User: How does a small helical binder grip a site made mostly of loops, where oily side chains lie among charges and exposed backbone? The target is the toxin CcdB from Lelliottia, and the binder is a 91-residue minibinder.

Target sequence: MQFTVYRNANKSTVYPYLLDVQSDIIDDLDKRMMIPLSPVDKFPGKWPDRIMPIVRLTDGNDYFAIVIEMVGVPKRGIGADFCSAMTYRNEIKAAIDFVFDGI

Starting binder: GEEEEEAEEAIERVKDRLFDEADEALRRINELRRALRGGRGDDAERLRAELRRNLVRIITILKFLIQLYATGDAERKMRIVRRAERYLEQN

Model: It has to cover the oily groups while accommodating the polar ones. In the starting model, the binder's second helix lies against the target's F43, W47, I51 and I68, and its first helix reaches the target's W47 and C-terminus. All structures and outcomes here are computed from models of the interface, not measured. Each candidate is compared with the parent, the best design so far.

User: What does L62→Y in the second helix do?

Model: Predicted affinity falls. The binder's leucine nestles among the target's W47, P48, I51 and I68. Tyrosine keeps the first three but loses I68, and the binder's F19 slips off target G45. A long, flat ring probably fits this hollow less well than a compact branched chain.

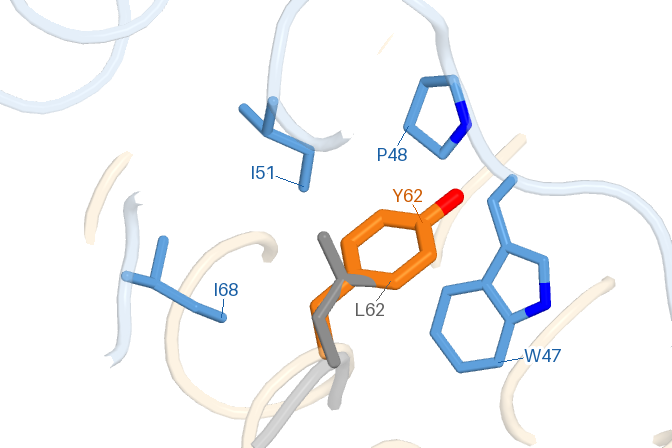
L62→Y beside target W47, P48, I51 and I68, with the old side chain gray, the new one orange and target residues blue. These views use one predicted model apiece and draw its polar contacts as dashes; the discussion ignores those that don't recur across predictions.

User: And I66→M, a turn further along?

Model: That candidate ranks worse. The binder's isoleucine touches the target's F43, W47, I66, I68 and E69. Methionine retains only W47 and reaches toward target Y15, while the binder's A70 picks up target V14. These additions apparently don't repay the loss of central packing.

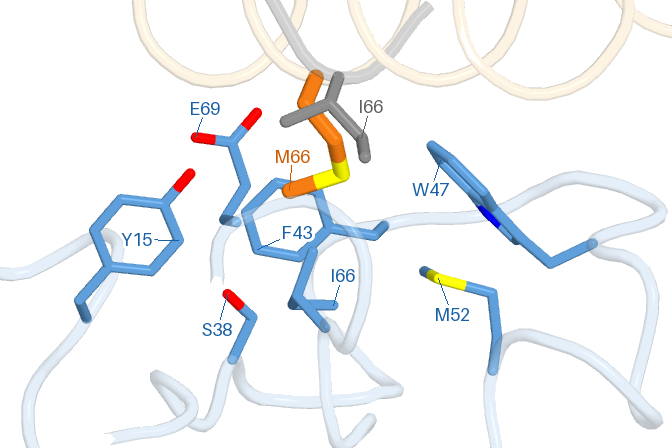
I66→M, with target residues including Y15, F43, W47, I66 and E69.

User: What about I59→L + L62→A?

Model: Predicted binding is far weaker, and the model cannot place the binder reliably. In the parent, binder I59 only grazes the target's I68 and V99, whereas L62 fills the hollow beside target W47. Cutting leucine back to a methyl group is the likelier cause, though this pair can't separate the two.

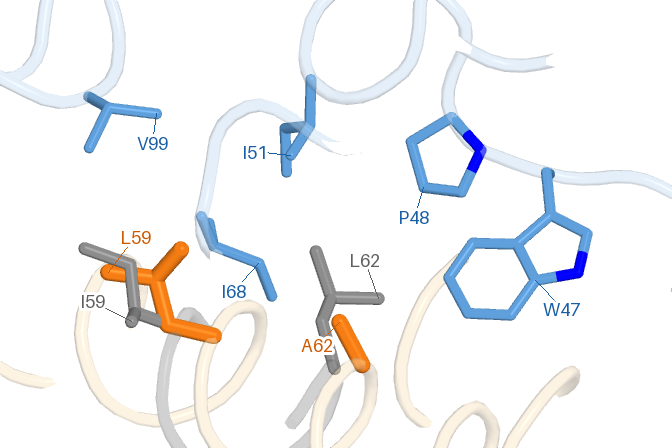
I59→L + L62→A near target W47, P48, I51, I68 and V99.

User: How does I66→E + Y69→F fare?

Model: The modelled interface deteriorates sharply, leaving no trustworthy pose. Glutamate would put a negative charge in a largely oily patch, close to the target's own E69. Phenylalanine keeps the ring that rests on target F43, P44 and W47, but lacks the hydroxyl for a hydrogen bond to the P44 backbone. The charge seems the harsher change, but neither is isolated.

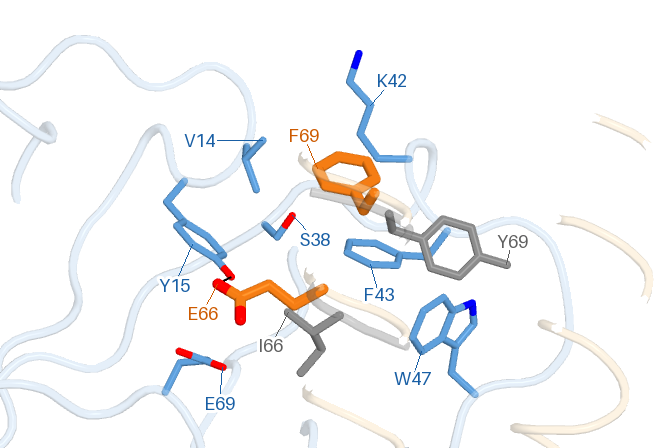
I66→E + Y69→F, with target residues including K42, F43, W47 and E69.

User: Over on the first helix, what happens with F19→S?

Model: It is expected to hurt badly. The binder's phenylalanine lies across the target's G45, K46 and W47, and with serine the binding geometry becomes uncertain. A small polar side chain presumably leaves that stretch of loop uncovered.

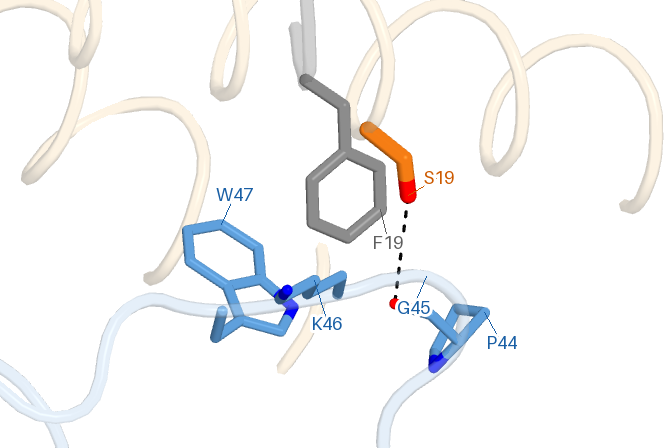
F19→S beside target P44, G45, K46 and W47.

User: And F19→L + L65→F?

Model: This ranks worse, again without a dependable pose. Both original binder residues touch target W47. The pair trades a ring for a leucine on one helix and does the reverse on the other. Both positions stay hydrophobic, so shape seems to matter, though either substitution could be responsible.

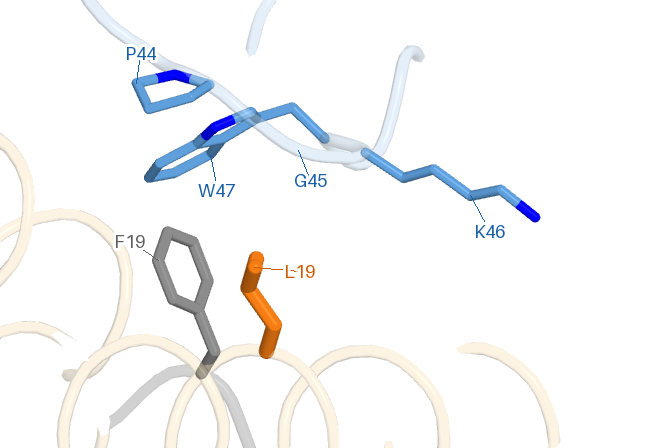
The F19→L substitution beside target P44, G45, K46 and W47.

User: What comes of R33→E + Y69→F?

Model: Predicted affinity rises, and this candidate becomes the parent. The binder's R33 sits near the target's R50, positive against positive. Glutamate replaces that repulsion with a salt bridge and still touches target I103, though it gives up arginine's hydrogen bonds to the backbone of target G102 and I103. Nearby, binder N30 gains a hydrogen bond to target R50, and binder I29 meets target F98.

The binder's F69 keeps the packing against target F43, P44 and W47 without the hydrogen bond to P44. Charge matching is a plausible source of the gain, but the credit belongs to the pair.

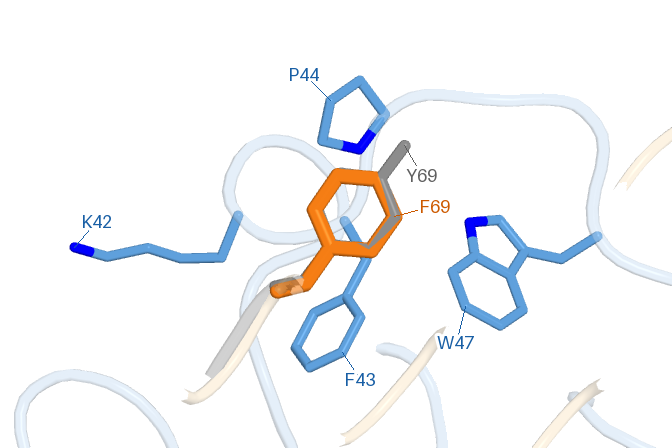
The Y69→F substitution beside target K42, F43, P44 and W47.

User: On this parent, what does I66→L do?

Model: Predicted binding is weaker. Leucine still touches the target's F43, W47, I66 and I68 but loses E69, and a new contact between binder I59 and target I68 doesn't compensate. Since methionine also falls short, the site may prefer isoleucine's branching close to the backbone.

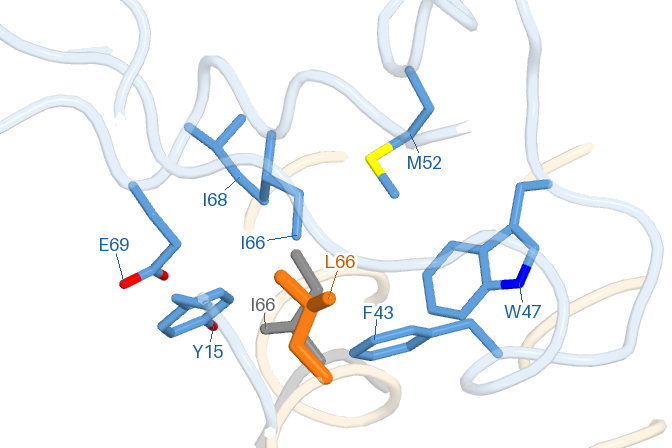
I66→L, with target residues including F43, W47, I66, I68 and E69.

User: How about F19→M + L62→M?

Model: It ranks far worse, and no convincing pose emerges. In the parent, these binder residues together cover the target's G45 through P48, plus I51. Methionine is oily but flexible, and may reproduce neither the ring's broad face nor leucine's fork. Their separate costs are unknown.

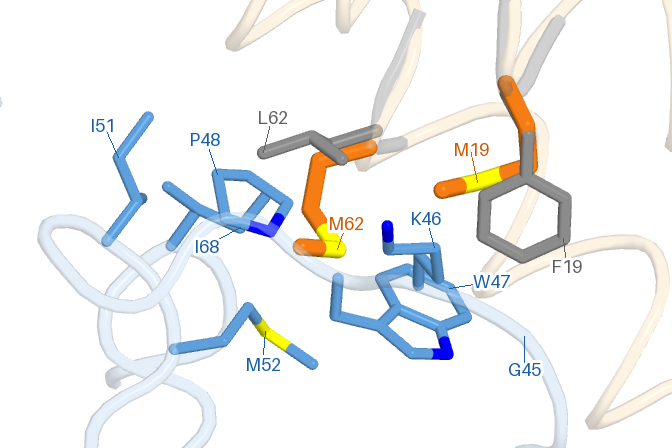
F19→M + L62→M laid onto the earlier design's pose, with target residues including G45, W47, P48 and I51.

User: What does L62→A do alone?

Model: Predicted affinity falls steeply, and the binder's placement is unresolved. Alanine is probably too short to reach the target's W47, P48 and I51 as leucine does. This substitution is damaging enough by itself that it could account for the earlier result with I59→L.

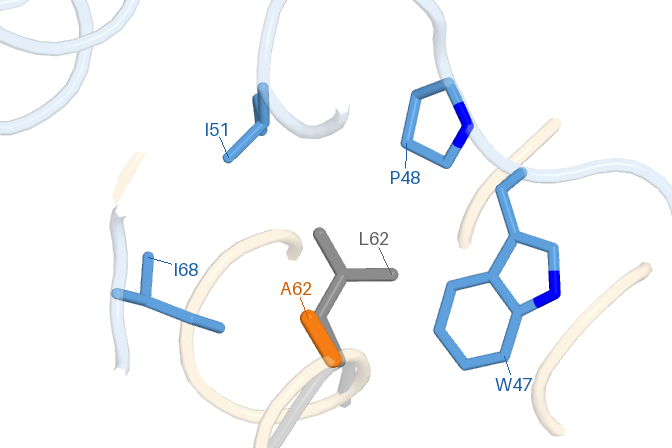
L62→A laid onto the earlier design's pose, near target W47, P48, I51 and I68.

User: And I58→A, a turn earlier on that helix?

Model: The modelled interface improves, so the substitution is carried forward. The binder's isoleucine touches target I51, whereas alanine makes no lasting contact. Elsewhere, binder L51 now meets target G102, and binder I59 meets target I68. Removing bulk may let the helix settle more comfortably, and alanine also favors helical structure.

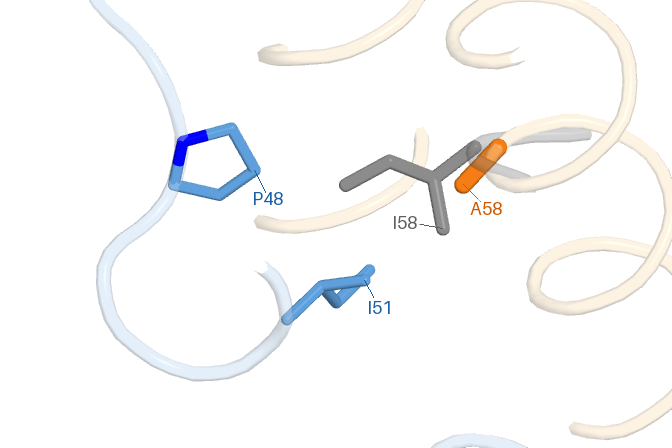
I58→A near target P48 and I51.

User: What about L51→I in the binder?

Model: It is expected to help, and this becomes the new parent. Leucine and isoleucine both rest against G102 near the target's C-terminus, so the contacts don't explain the gain.

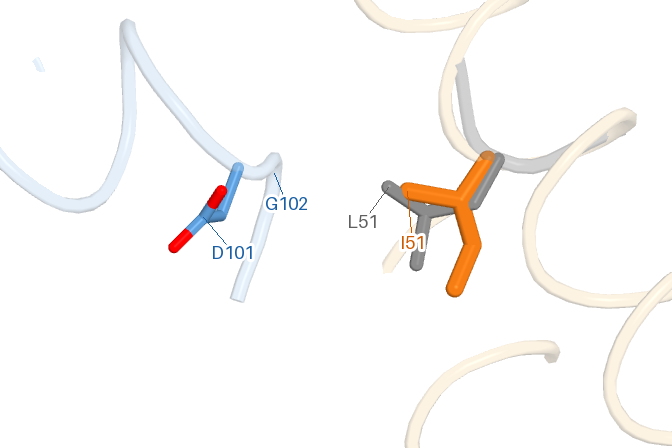
L51→I beside target D101 and G102.

User: How does I66→F + F69→R turn out?

Model: Predicted binding is much weaker, with no reliable arrangement of the two chains. Both original binder residues press against the target's F43 and W47. A ring at 66 may crowd the space that isoleucine fills, while arginine at 69 puts a flexible, charged chain on an aromatic patch. Either or both could be at fault.

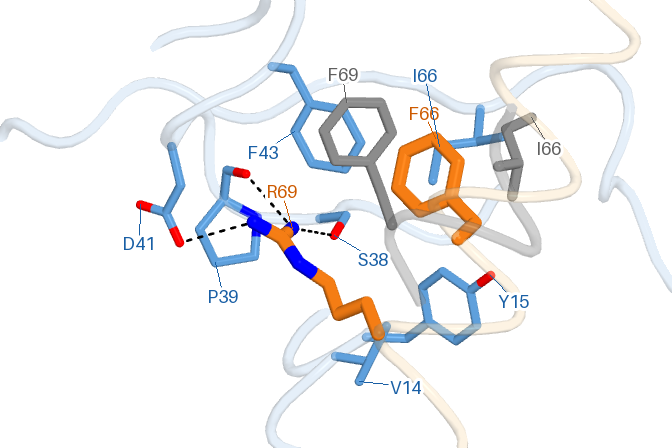
I66→F + F69→R, with target residues including V14, Y15, D41, F43 and I66.

User: What is the effect of L62→N?

Model: The candidate ranks far worse, and its pose is doubtful. Asparagine roughly resembles leucine in outline, but its amide needs hydrogen-bond partners that the side chains of target W47, P48 and I51 are poorly suited to supply. Together with tyrosine and alanine, it suggests that this position needs both the proper size and a nonpolar surface.

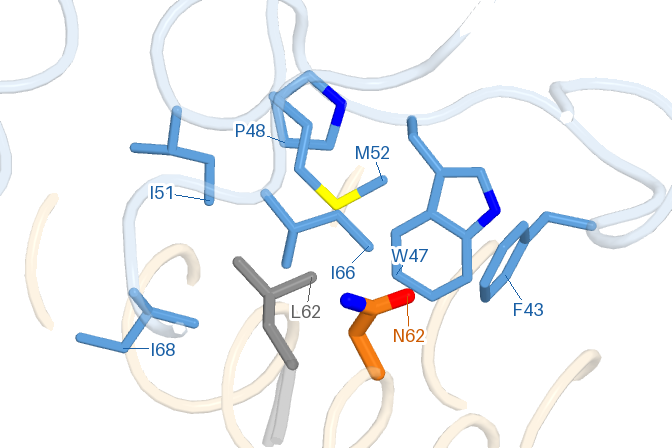
L62→N, with target residues including W47, P48, I51 and I68.

User: And K63→F, next door?

Model: The modelled interface deteriorates greatly. The binder's lysine lies along target I68, donates a hydrogen bond to its backbone and forms a salt bridge with target E69. Phenylalanine preserves only the packing. The loss of both polar interactions likely explains the drop, as a ring can replace neither.

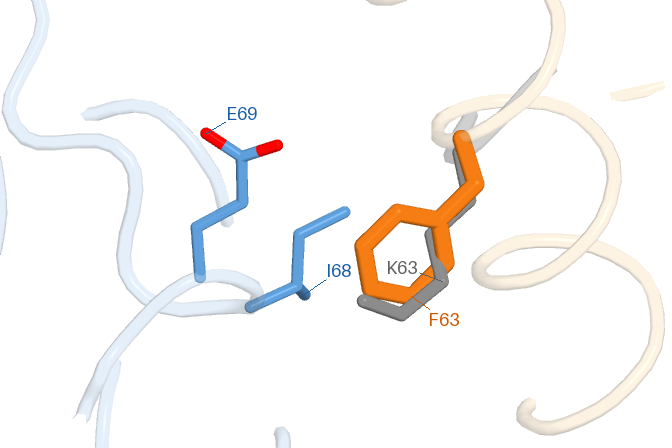
K63→F beside target I68 and E69.

User: What does R13→A + R57→Y do?

Model: Predicted affinity is essentially unchanged, so the parent stays. Neither binder position, on the first and second helix respectively, holds a consistent contact with the target before or after. Binder L55 loses its touch on target G102, with no evident cost.

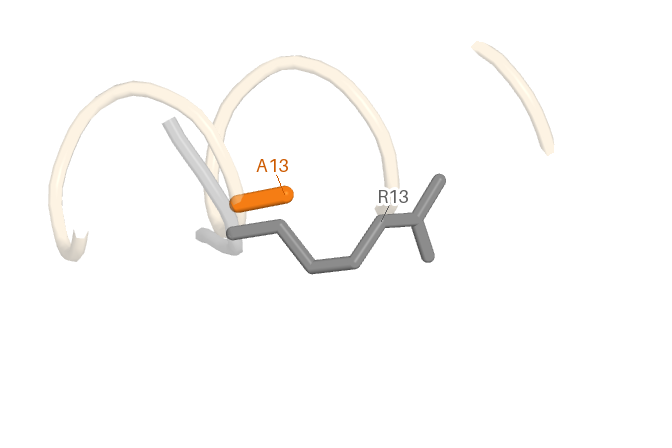
The R13→A substitution, with no target residue close enough to be drawn.

User: Which design comes out best overall?

Model: The one carrying R33→E + L51→I + I58→A + Y69→F. It ranks far better than the starting binder, and its interface is predicted with confidence.

Final binder: GEEEEEAEEAIERVKDRLFDEADEALRRINELERALRGGRGDDAERLRAEIRRNLVRAITILKFLIQLFATGDAERKMRIVRRAERYLEQN

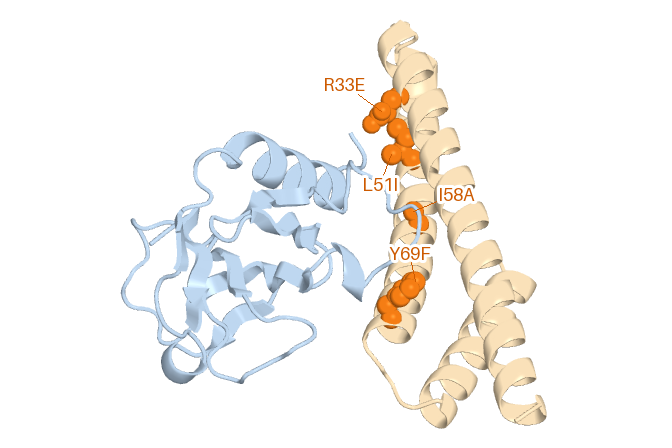
The whole final complex, with the target pale blue, the binder pale orange and side chains that differ from the start as orange spheres.

User: So what does this target want from a binder?

Model: The predictions favor a closely fitted hydrophobic cluster around the target's W47. On the binder, that means an aromatic F19 across the loop, leucine at 62, isoleucine at 66 and a ring at 69, with L65 alongside. The preferences at 19, 62 and 66 rest on single substitutions, while those at 65 and 69 come only from pairs.

Around that cluster, they favor complementary charges: binder K63 for target E69 and the I68 backbone, and binder E33, supported by N30, for target R50, although E33 appears only together with F69. Toward the target's C-terminus, binder L26, I29 and L55 cover F98, and isoleucine at 51 is preferred to leucine against G102. At binder position 58, small alanine does better than isoleucine, so not every contact is worth keeping.

The predictions argue against small or polar residues at binder 19 and 62, against losing the lysine at 63, and probably against charge at 66 or 69. Even other hydrophobic side chains can be costly in the cluster, where exact shape appears to count as much as oiliness.